Student: The target is an Ig-like SoxY domain-containing protein: MANRRSLLATLAAAPVALGARAGVPSPVSVELPPIAETGNSVPIRVSVDSPMTADDHVRRIEIRVPGNPEPVAATYFFTPEAGVATIRTNVRLARTQRVTAIAEFSDGRQATGFADIVVTLGACVDEIYP

The starting binder is a nanobody: QVQLVESGGGLVQAGGSLRLSCAASGFTEDIYLSHWYRQAPGKEREWVAAISSRTGRTHYADSVKGRFTISRDNAKNTVYLQMNSLKPEDTAVYYCNVVIPLWGPNAERYWGQGTQVTVSS

In silico complex, binder last:
């Protein structure tokens, strides 16, 4: 038996991704259909609740698709002049998965949102061919 | 064709209340985020409050927290600013601003003409 408590202090430096608290929804919303017959072009909307002011805005949103060979679908950068932190686009989904959006705010905080989707016919996603 | 019409401004004594309205019409896309801004004579435009159309979550500038309340009536496509405990420093033209999401990460902002609020001491 070994006492390894000297390393626990390093875990306190990890950024805390605050998901939804009990009774408080996450500021990050991911909208997907619950089922797609094909993963080739699935509509997605990501919204982050932010006033988009100089002092309080979203810097970056990353959309992750962990069931695909390339797990980062897109990264979008924002400034307060953009006026919004919302994305309307399509994604390719290789299979049934949880799609996650990660937002980074002007103060360095991060927040996440997700949606689950069933994909009956997965998209052709090939690391070799774009 | 798209319009934002502010109303409810006027002259009020310090400590009084006013309710501003911003009625939106002619928009073919859903409004995502609505704001109130204000501009006092000789000063830069200042953000006051925001409300998300999707979540109803509200945000306030420190100078107005606890005195002003932003709200939205989705059926009327109208945003309100309830202003209580008004101070002379709240004197300004108040502007409504709405944000419409477009394709990708793009968006468009629209501004109203403004409504004057004057708070006398």
């Amino acid at each position: 038996m070994a006492n390894r408590r000297s390393l626990l202090a390093t875990l306190a430096a990890a950024p805390v991704a605050l998901g939804a608290r009990a009774g408080v929804p996450s500021p990050v919303s991911v909208e997907l259909p619950p089922i797609a017959e094909t993963g080739n072009s699935v509509p997605i909307r990501v919204s982050v609740d932010s006033p988009m002011t100089a002092d309080d805005h979203v810097r970056r949103i990353e959309i992750r698709v962990p069931g695909n060979p390339e797990p980062v679908a897109a990264t979008y950068f924002f400034t307060p002049e953009a006026g919004v932190a919302t994305i309307r686009t399509n994604v390719r989904l290789a299979r049934t998965q949880r799609v996650t959006a990660i937002a980074e705010f002007s103060d360095g905080r991060q927040a996440t949102g997700f949606a689950d989707i069933v994909v009956t016919l997965g998209a052709c996603v090939d690391e070799i061919y774009p | 064709q798209v319009q934002l019409v502010e109303s409810g401004g006027g002259l009020v004594q310090a400590g009084g209340s006013l309710r501003l309205s911003c009625a939106a019409s002619g928009f073919t896309e859903d409004i995502y985020l609505s704001h109130w801004y204000r501009q006092a004579p000789g000063k830069e435009r200042e953000w006051v409050a925001a409300i998300s159309s999707r979540t109803g979550r509200t945000h306030y500038a420190d100078s107005v927290k606890g005195r002003f309340t932003i709200s939205r009536d989705n059926a009327k496509n109208t945003v309100y600013l309830q202003m209580n405990s008004l101070k002379p420093e709240d004197t300004a033209v108040y502007y409504c601003n709405v944000v419409i999401p477009l394709w990708g990460p793009n968006a468009e902002r629209y501004w109203g003409q403004g409504t004057q609020v004057t708070v006398s001491s």

Where do they meet?

Tutor: With sequential numbering rather than an antibody scheme, the binder's CDR3 loop lies along target strand residues Thr86 to Asn90 and reaches Tyr76 and Phe78. CDR2 and the framework cover the target loop around Asp49 and Pro51. All structures and outcomes here are computed predictions, unconfirmed by experiment.

Student: Would you expect the first trial, L102R with W103H, to destabilise the complex?

Tutor: Yes, it is likely greatly destabilised, with no reliable pose. Binder Leu102 only grazes target Arg88, but Trp103 rests against the target's Arg88, Thr89 and Asn90. Histidine may cover that stretch poorly, though neither mutation is isolated.

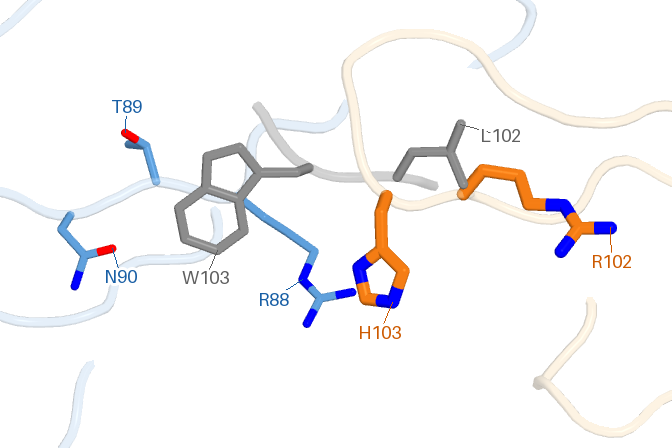
W103H and L102R, with old side chains gray, new ones orange, and target Arg88, Thr89 and Asn90 blue. These views use one predicted model apiece and draw its polar contacts as dashes; the discussion ignores those that don't recur across predictions.

Student: Is the effect of R57L with R109G on affinity positive, negative, or null?

Tutor: Strongly negative, as predicted. The pair removes binder Arg57's salt bridge to target Asp49 and Arg109's light contacts around target Glu81. Without a trustworthy pose, the cause remains uncertain.

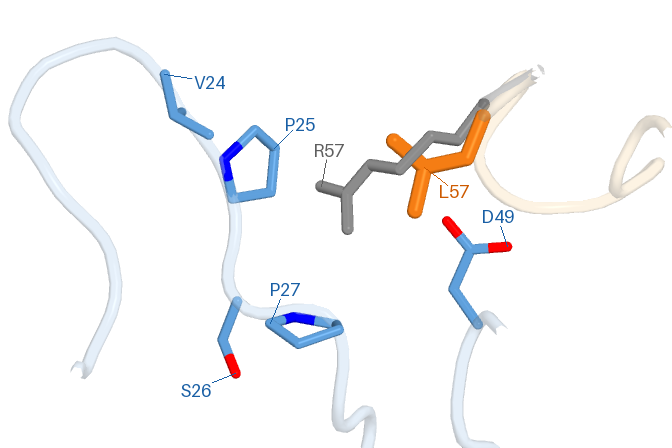
R57L, overlaid on the earlier pose, near target Pro25 and Asp49.

Student: What happens to binding when the binder carries T55K and L102S?

Tutor: It probably deteriorates sharply, and no convincing pose emerges. Binder Thr55 and Leu102 merely brush target Asp49 and Arg88, respectively, so the contacts don't explain this.

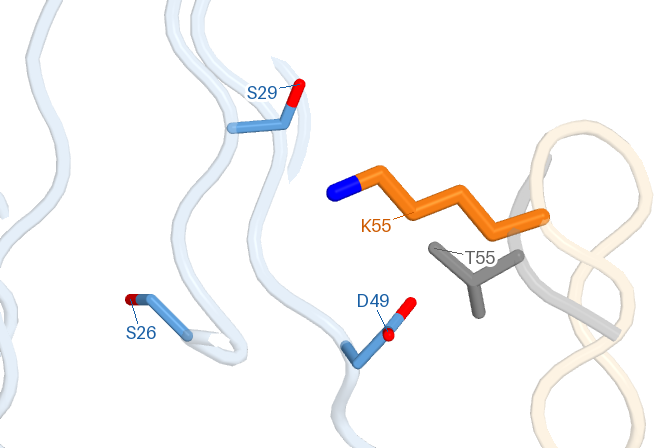
T55K near target Ser26, Ser29 and Asp49.

Student: Is Y32T expected to increase affinity?

Tutor: Yes, an increase is expected, and this becomes the baseline. In CDR1, tyrosine touches target Ser47, Val84 and Thr86; threonine keeps only Val84. The smaller residue may let its neighbours settle: binder His35 gains a hydrogen bond to target Gly83's backbone, and binder Arg109 packs against that glycine.

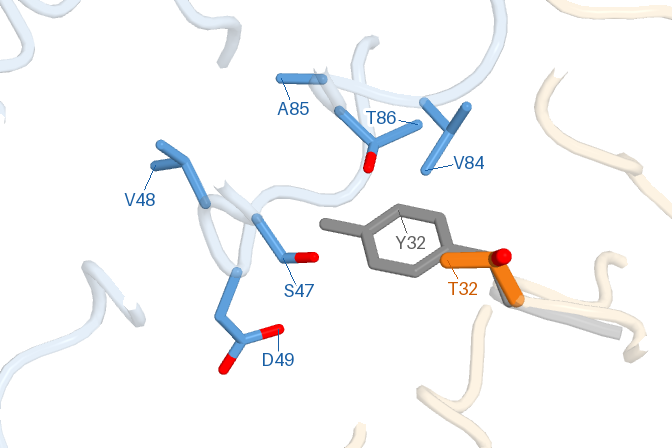
Y32T near target Ser47, Val84 and Thr86.

Student: Evaluate H59K with P105I: better binder, worse binder, or equivalent?

Tutor: Worse, by prediction. Lysine trades binder His59's hydrogen bond to target Asp49 for a salt bridge to target Asp56, while isoleucine keeps proline's contacts with target Tyr76 and Phe78. Binder His35 also loses its hydrogen bond, so the new bridge may be insufficient compensation.

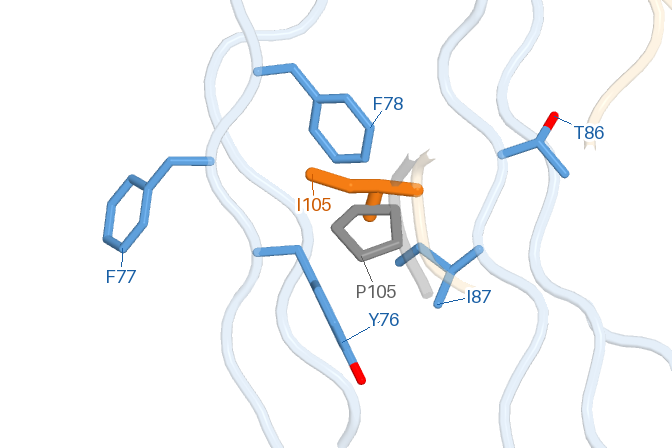
P105I near target Tyr76 and Phe78.

Student: Would you expect R109S to destabilise the complex?

Tutor: Yes, likely severely, leaving no dependable pose. Binder Arg109 lies against target Gly83, and serine is perhaps too short to reach it.

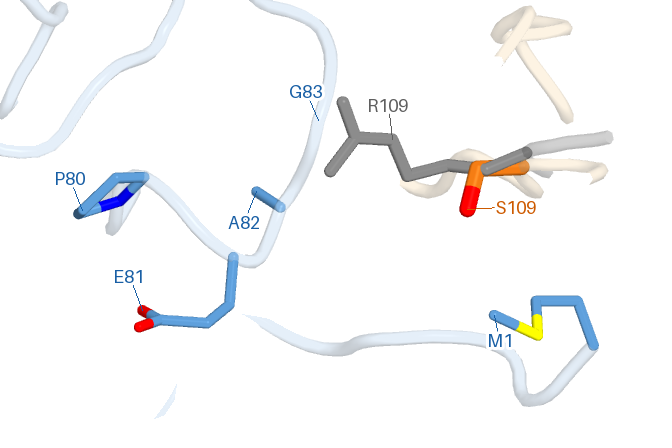
R109S near target Glu81 and Gly83.

Student: Is the effect of L33M with R57L positive, negative, or null?

Tutor: Positive for predicted affinity, so both join the baseline. Binder Met33 keeps target Val84 but releases Pro51. Binder Leu57 still touches target Asp49, without arginine's salt bridge or its hydrogen bond to target Pro25. Meanwhile, binder Arg109 gains a hydrogen bond to target Glu81's backbone. Neither mutation earns sole credit, but that salt bridge appears dispensable here.

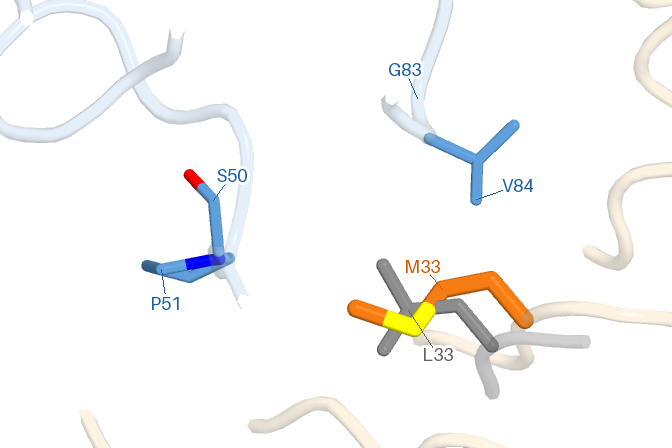
L33M near target Pro51 and Val84.

Student: What happens to binding with T32I and P105L?

Tutor: It probably deteriorates greatly. Binder Ile32 gains packing against target Val84 and Thr86, and Leu105 adds target Ile87. However, binder His35 loses its hydrogen bond, and Arg54 its salt bridge to target Glu31. Extra bulk may disturb the surrounding fit.

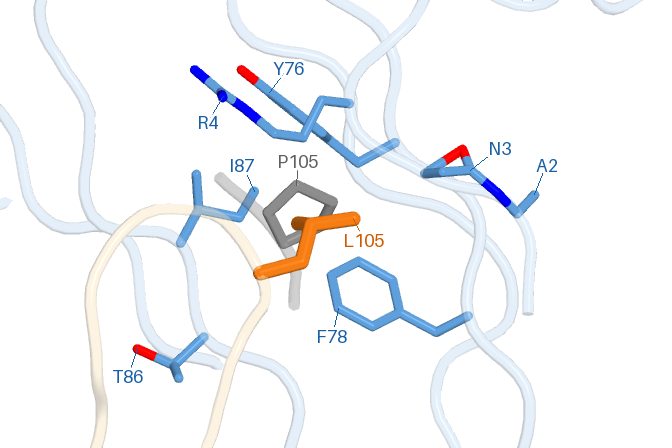
P105L near target Tyr76, Phe78 and Ile87.

Student: Are M33Y, L102R, G104Y and P105N together expected to increase affinity?

Tutor: No; a large decrease is expected. Binder Tyr33 and Asn105 gain hydrogen bonds to the target backbone, Tyr104 keeps glycine's backbone bond, and Arg102 stays peripheral. But binder His59 loses its bond to target Asp49, and Trp103 loses target Asn90. Such losses may outweigh the gains, though no single mutation can be blamed.

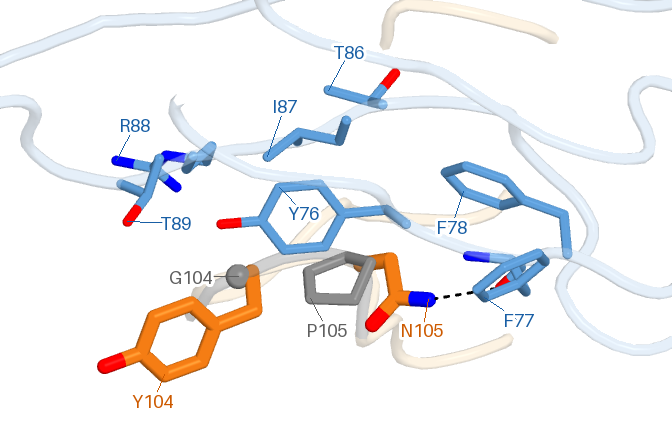
P105N and G104Y near target Phe77, Arg88 and Thr89.

Student: Evaluate G104P: better, worse, or equivalent?

Tutor: A far worse binder is predicted, with no credible pose. Binder Gly104 forms a backbone-to-backbone hydrogen bond with target Arg88. Proline lacks an amide hydrogen and restricts the backbone, and either could break that pairing.

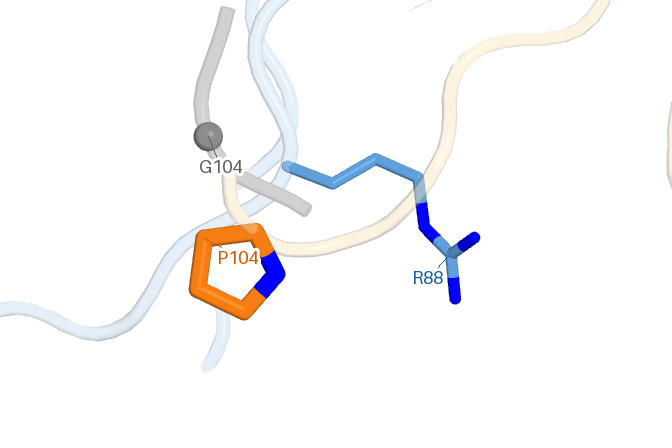
G104P, overlaid on the earlier pose, near target Arg88.

Student: Would you expect T32Y with L102G to destabilise the complex?

Tutor: Yes, it is likely destabilised. Unlike the lightly touching threonine, binder Tyr32 hydrogen-bonds to the target backbone at Val48, Ser50 and Ala85, while Gly102 makes no lasting contact. The pose shifts, and binder Met33 and His35 lose their holds on target Val84 and Gly83, which may be the greater cost.

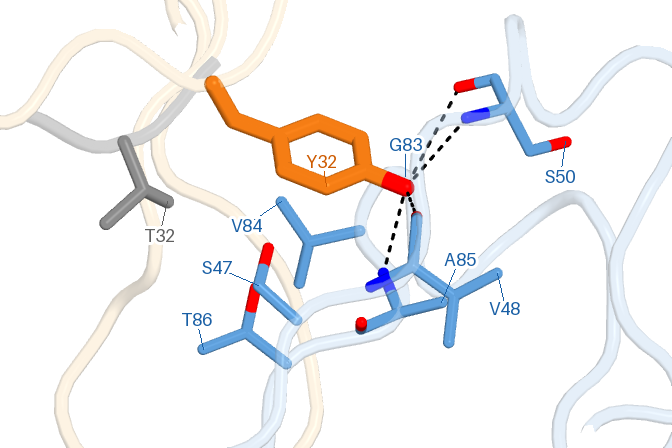
T32Y near target Val48, Ser50 and Ala85.

Student: Is the effect of P101E with A107V positive, negative, or null?

Tutor: Positive for modelled affinity, and both enter the baseline. Where proline simply rests on target Arg88, binder Glu101 forms salt bridges with target Arg45 and Arg88 and a hydrogen bond with Thr86. Binder Val107 packs against target Ala82, which alanine only skims. Both charge pairing and fuller packing plausibly help.

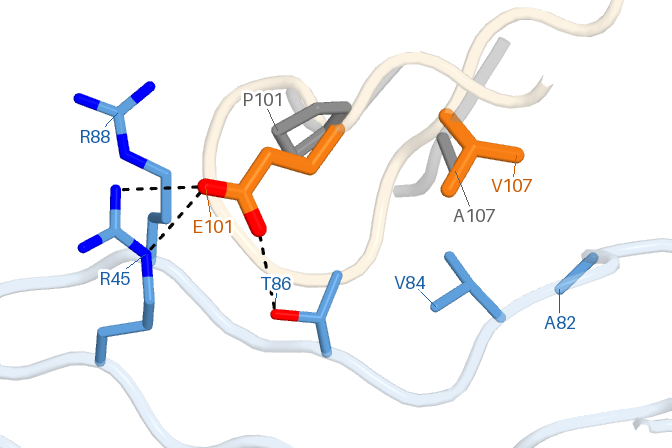
P101E and A107V near target Arg45, Ala82 and Arg88.

Student: What happens to binding with P105Y?

Tutor: It probably deteriorates. Both side chains meet target Tyr76 and Phe78, so contacts don't explain the difference. Proline's rigidity may help shape CDR3.

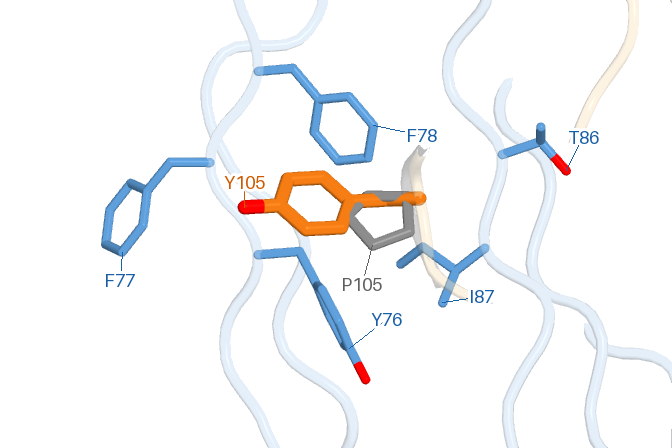
P105Y near target Tyr76 and Phe78.

Student: Is G104R expected to increase affinity?

Tutor: No; a steep decrease is expected, with no reliable pose. Arginine could in principle keep the backbone bond to target Arg88, but its bulk and like charge may not fit there.

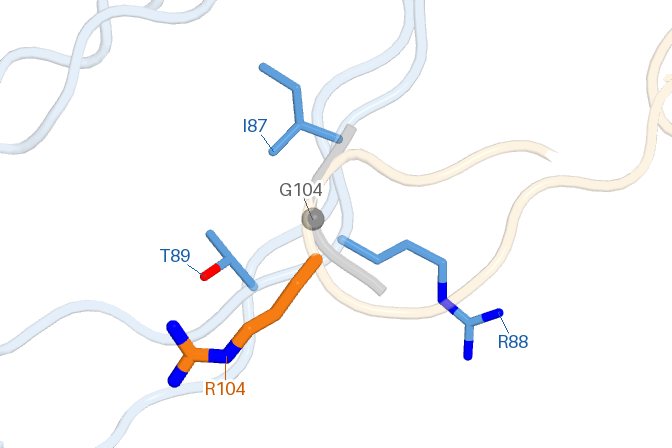
G104R near target Ile87, Arg88 and Thr89.

Student: Evaluate H59N with R109W: better, worse, or equivalent?

Tutor: Far worse in predicted binding, and the pose is uncertain. Binder His59 hydrogen-bonds to target Asp49, and Arg109 to target Glu81's backbone. Replacing either could be responsible.

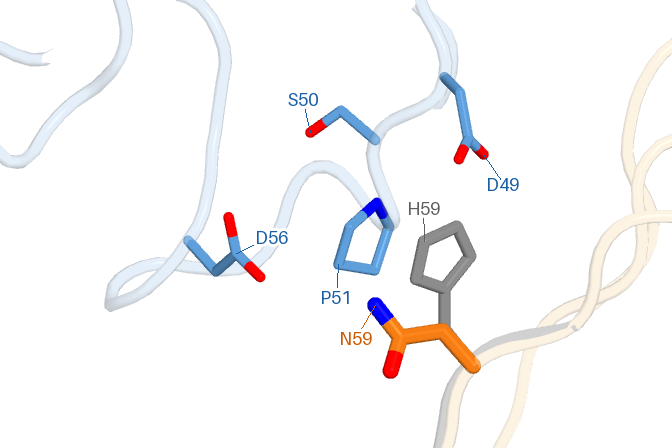
H59N, overlaid on the earlier pose, near target Asp49 and Pro51.

Student: Would you expect S52N, R54Q, L102R and E108D together to destabilise the complex?

Tutor: No, it is likely stabilised, and all four join the baseline. Binder Arg54 sits against the like-charged target Arg45, whereas neutral Gln54 hydrogen-bonds to it. Binder positions 52 and 108 make no steady contact before or after, and 102 still grazes target Arg88. Relieved repulsion is a plausible explanation, though R54Q is not isolated.

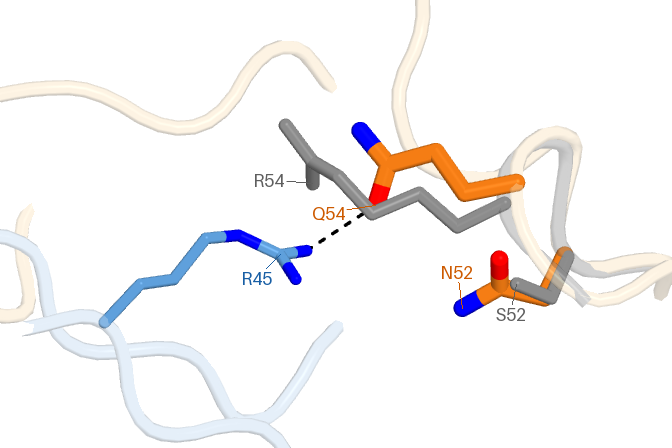
R54Q and S52N with target Arg45, the old binder overlaid on the new pose.

Student: Is the effect of H59L on affinity positive, negative, or null?

Tutor: Negative, by prediction. Leucine keeps the packing against target Ser50 and Pro51 but cannot hydrogen-bond to Asp49, suggesting that histidine's polar ring matters.

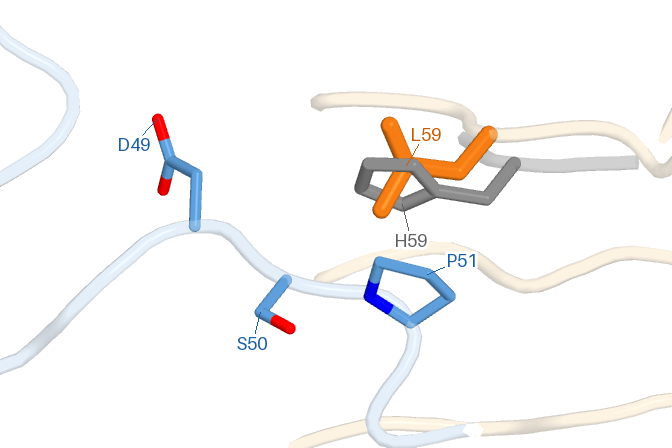
H59L near target Asp49, Ser50 and Pro51.

Student: Which design is best overall?

Tutor: The one carrying Y32T, L33M, S52N, R54Q, R57L, P101E, L102R, A107V and E108D, predicted to bind far better than the start: QVQLVESGGGLVQAGGSLRLSCAASGFTEDITMSHWYRQAPGKEREWVAAINSQTGLTHYADSVKGRFTISRDNAKNTVYLQMNSLKPEDTAVYYCNVVIERWGPNVDRYWGQGTQVTVSS

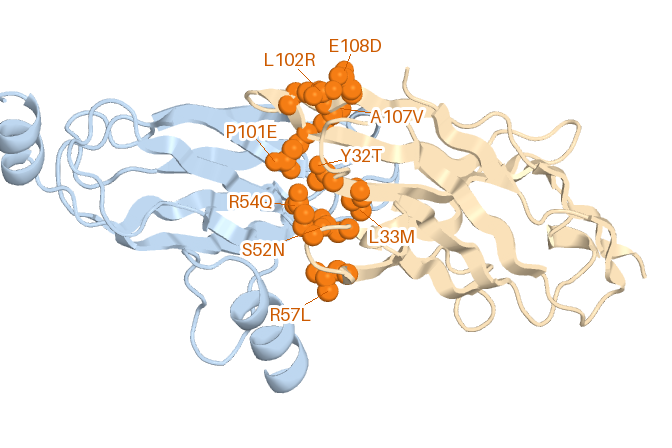
The final complex, with the target pale blue, the binder pale orange and mutated side chains as orange spheres.

Student: What does this target want from a binder?

Tutor: The predictions favor a CDR3 fitted to the target's strands: Gly104 pairing with target Arg88, a broad Trp103 beside it, and compact Pro105 against target Tyr76 and Phe78. They also favor a long Arg109 reaching target Glu81, His59 bonding to target Asp49, and a small Thr32, which may help binder His35 reach target Gly83.

With less certainty, because these arrive in combinations, they favor acidic Glu101 and neutral Gln54 facing the target's arginines, and hydrophobic Met33 and Val107 against target Val84 and Ala82. They disfavor replacing binder Gly104 or Pro105, shortening Arg109, enlarging Thr32, or adding contacts at the expense of existing hydrogen bonds.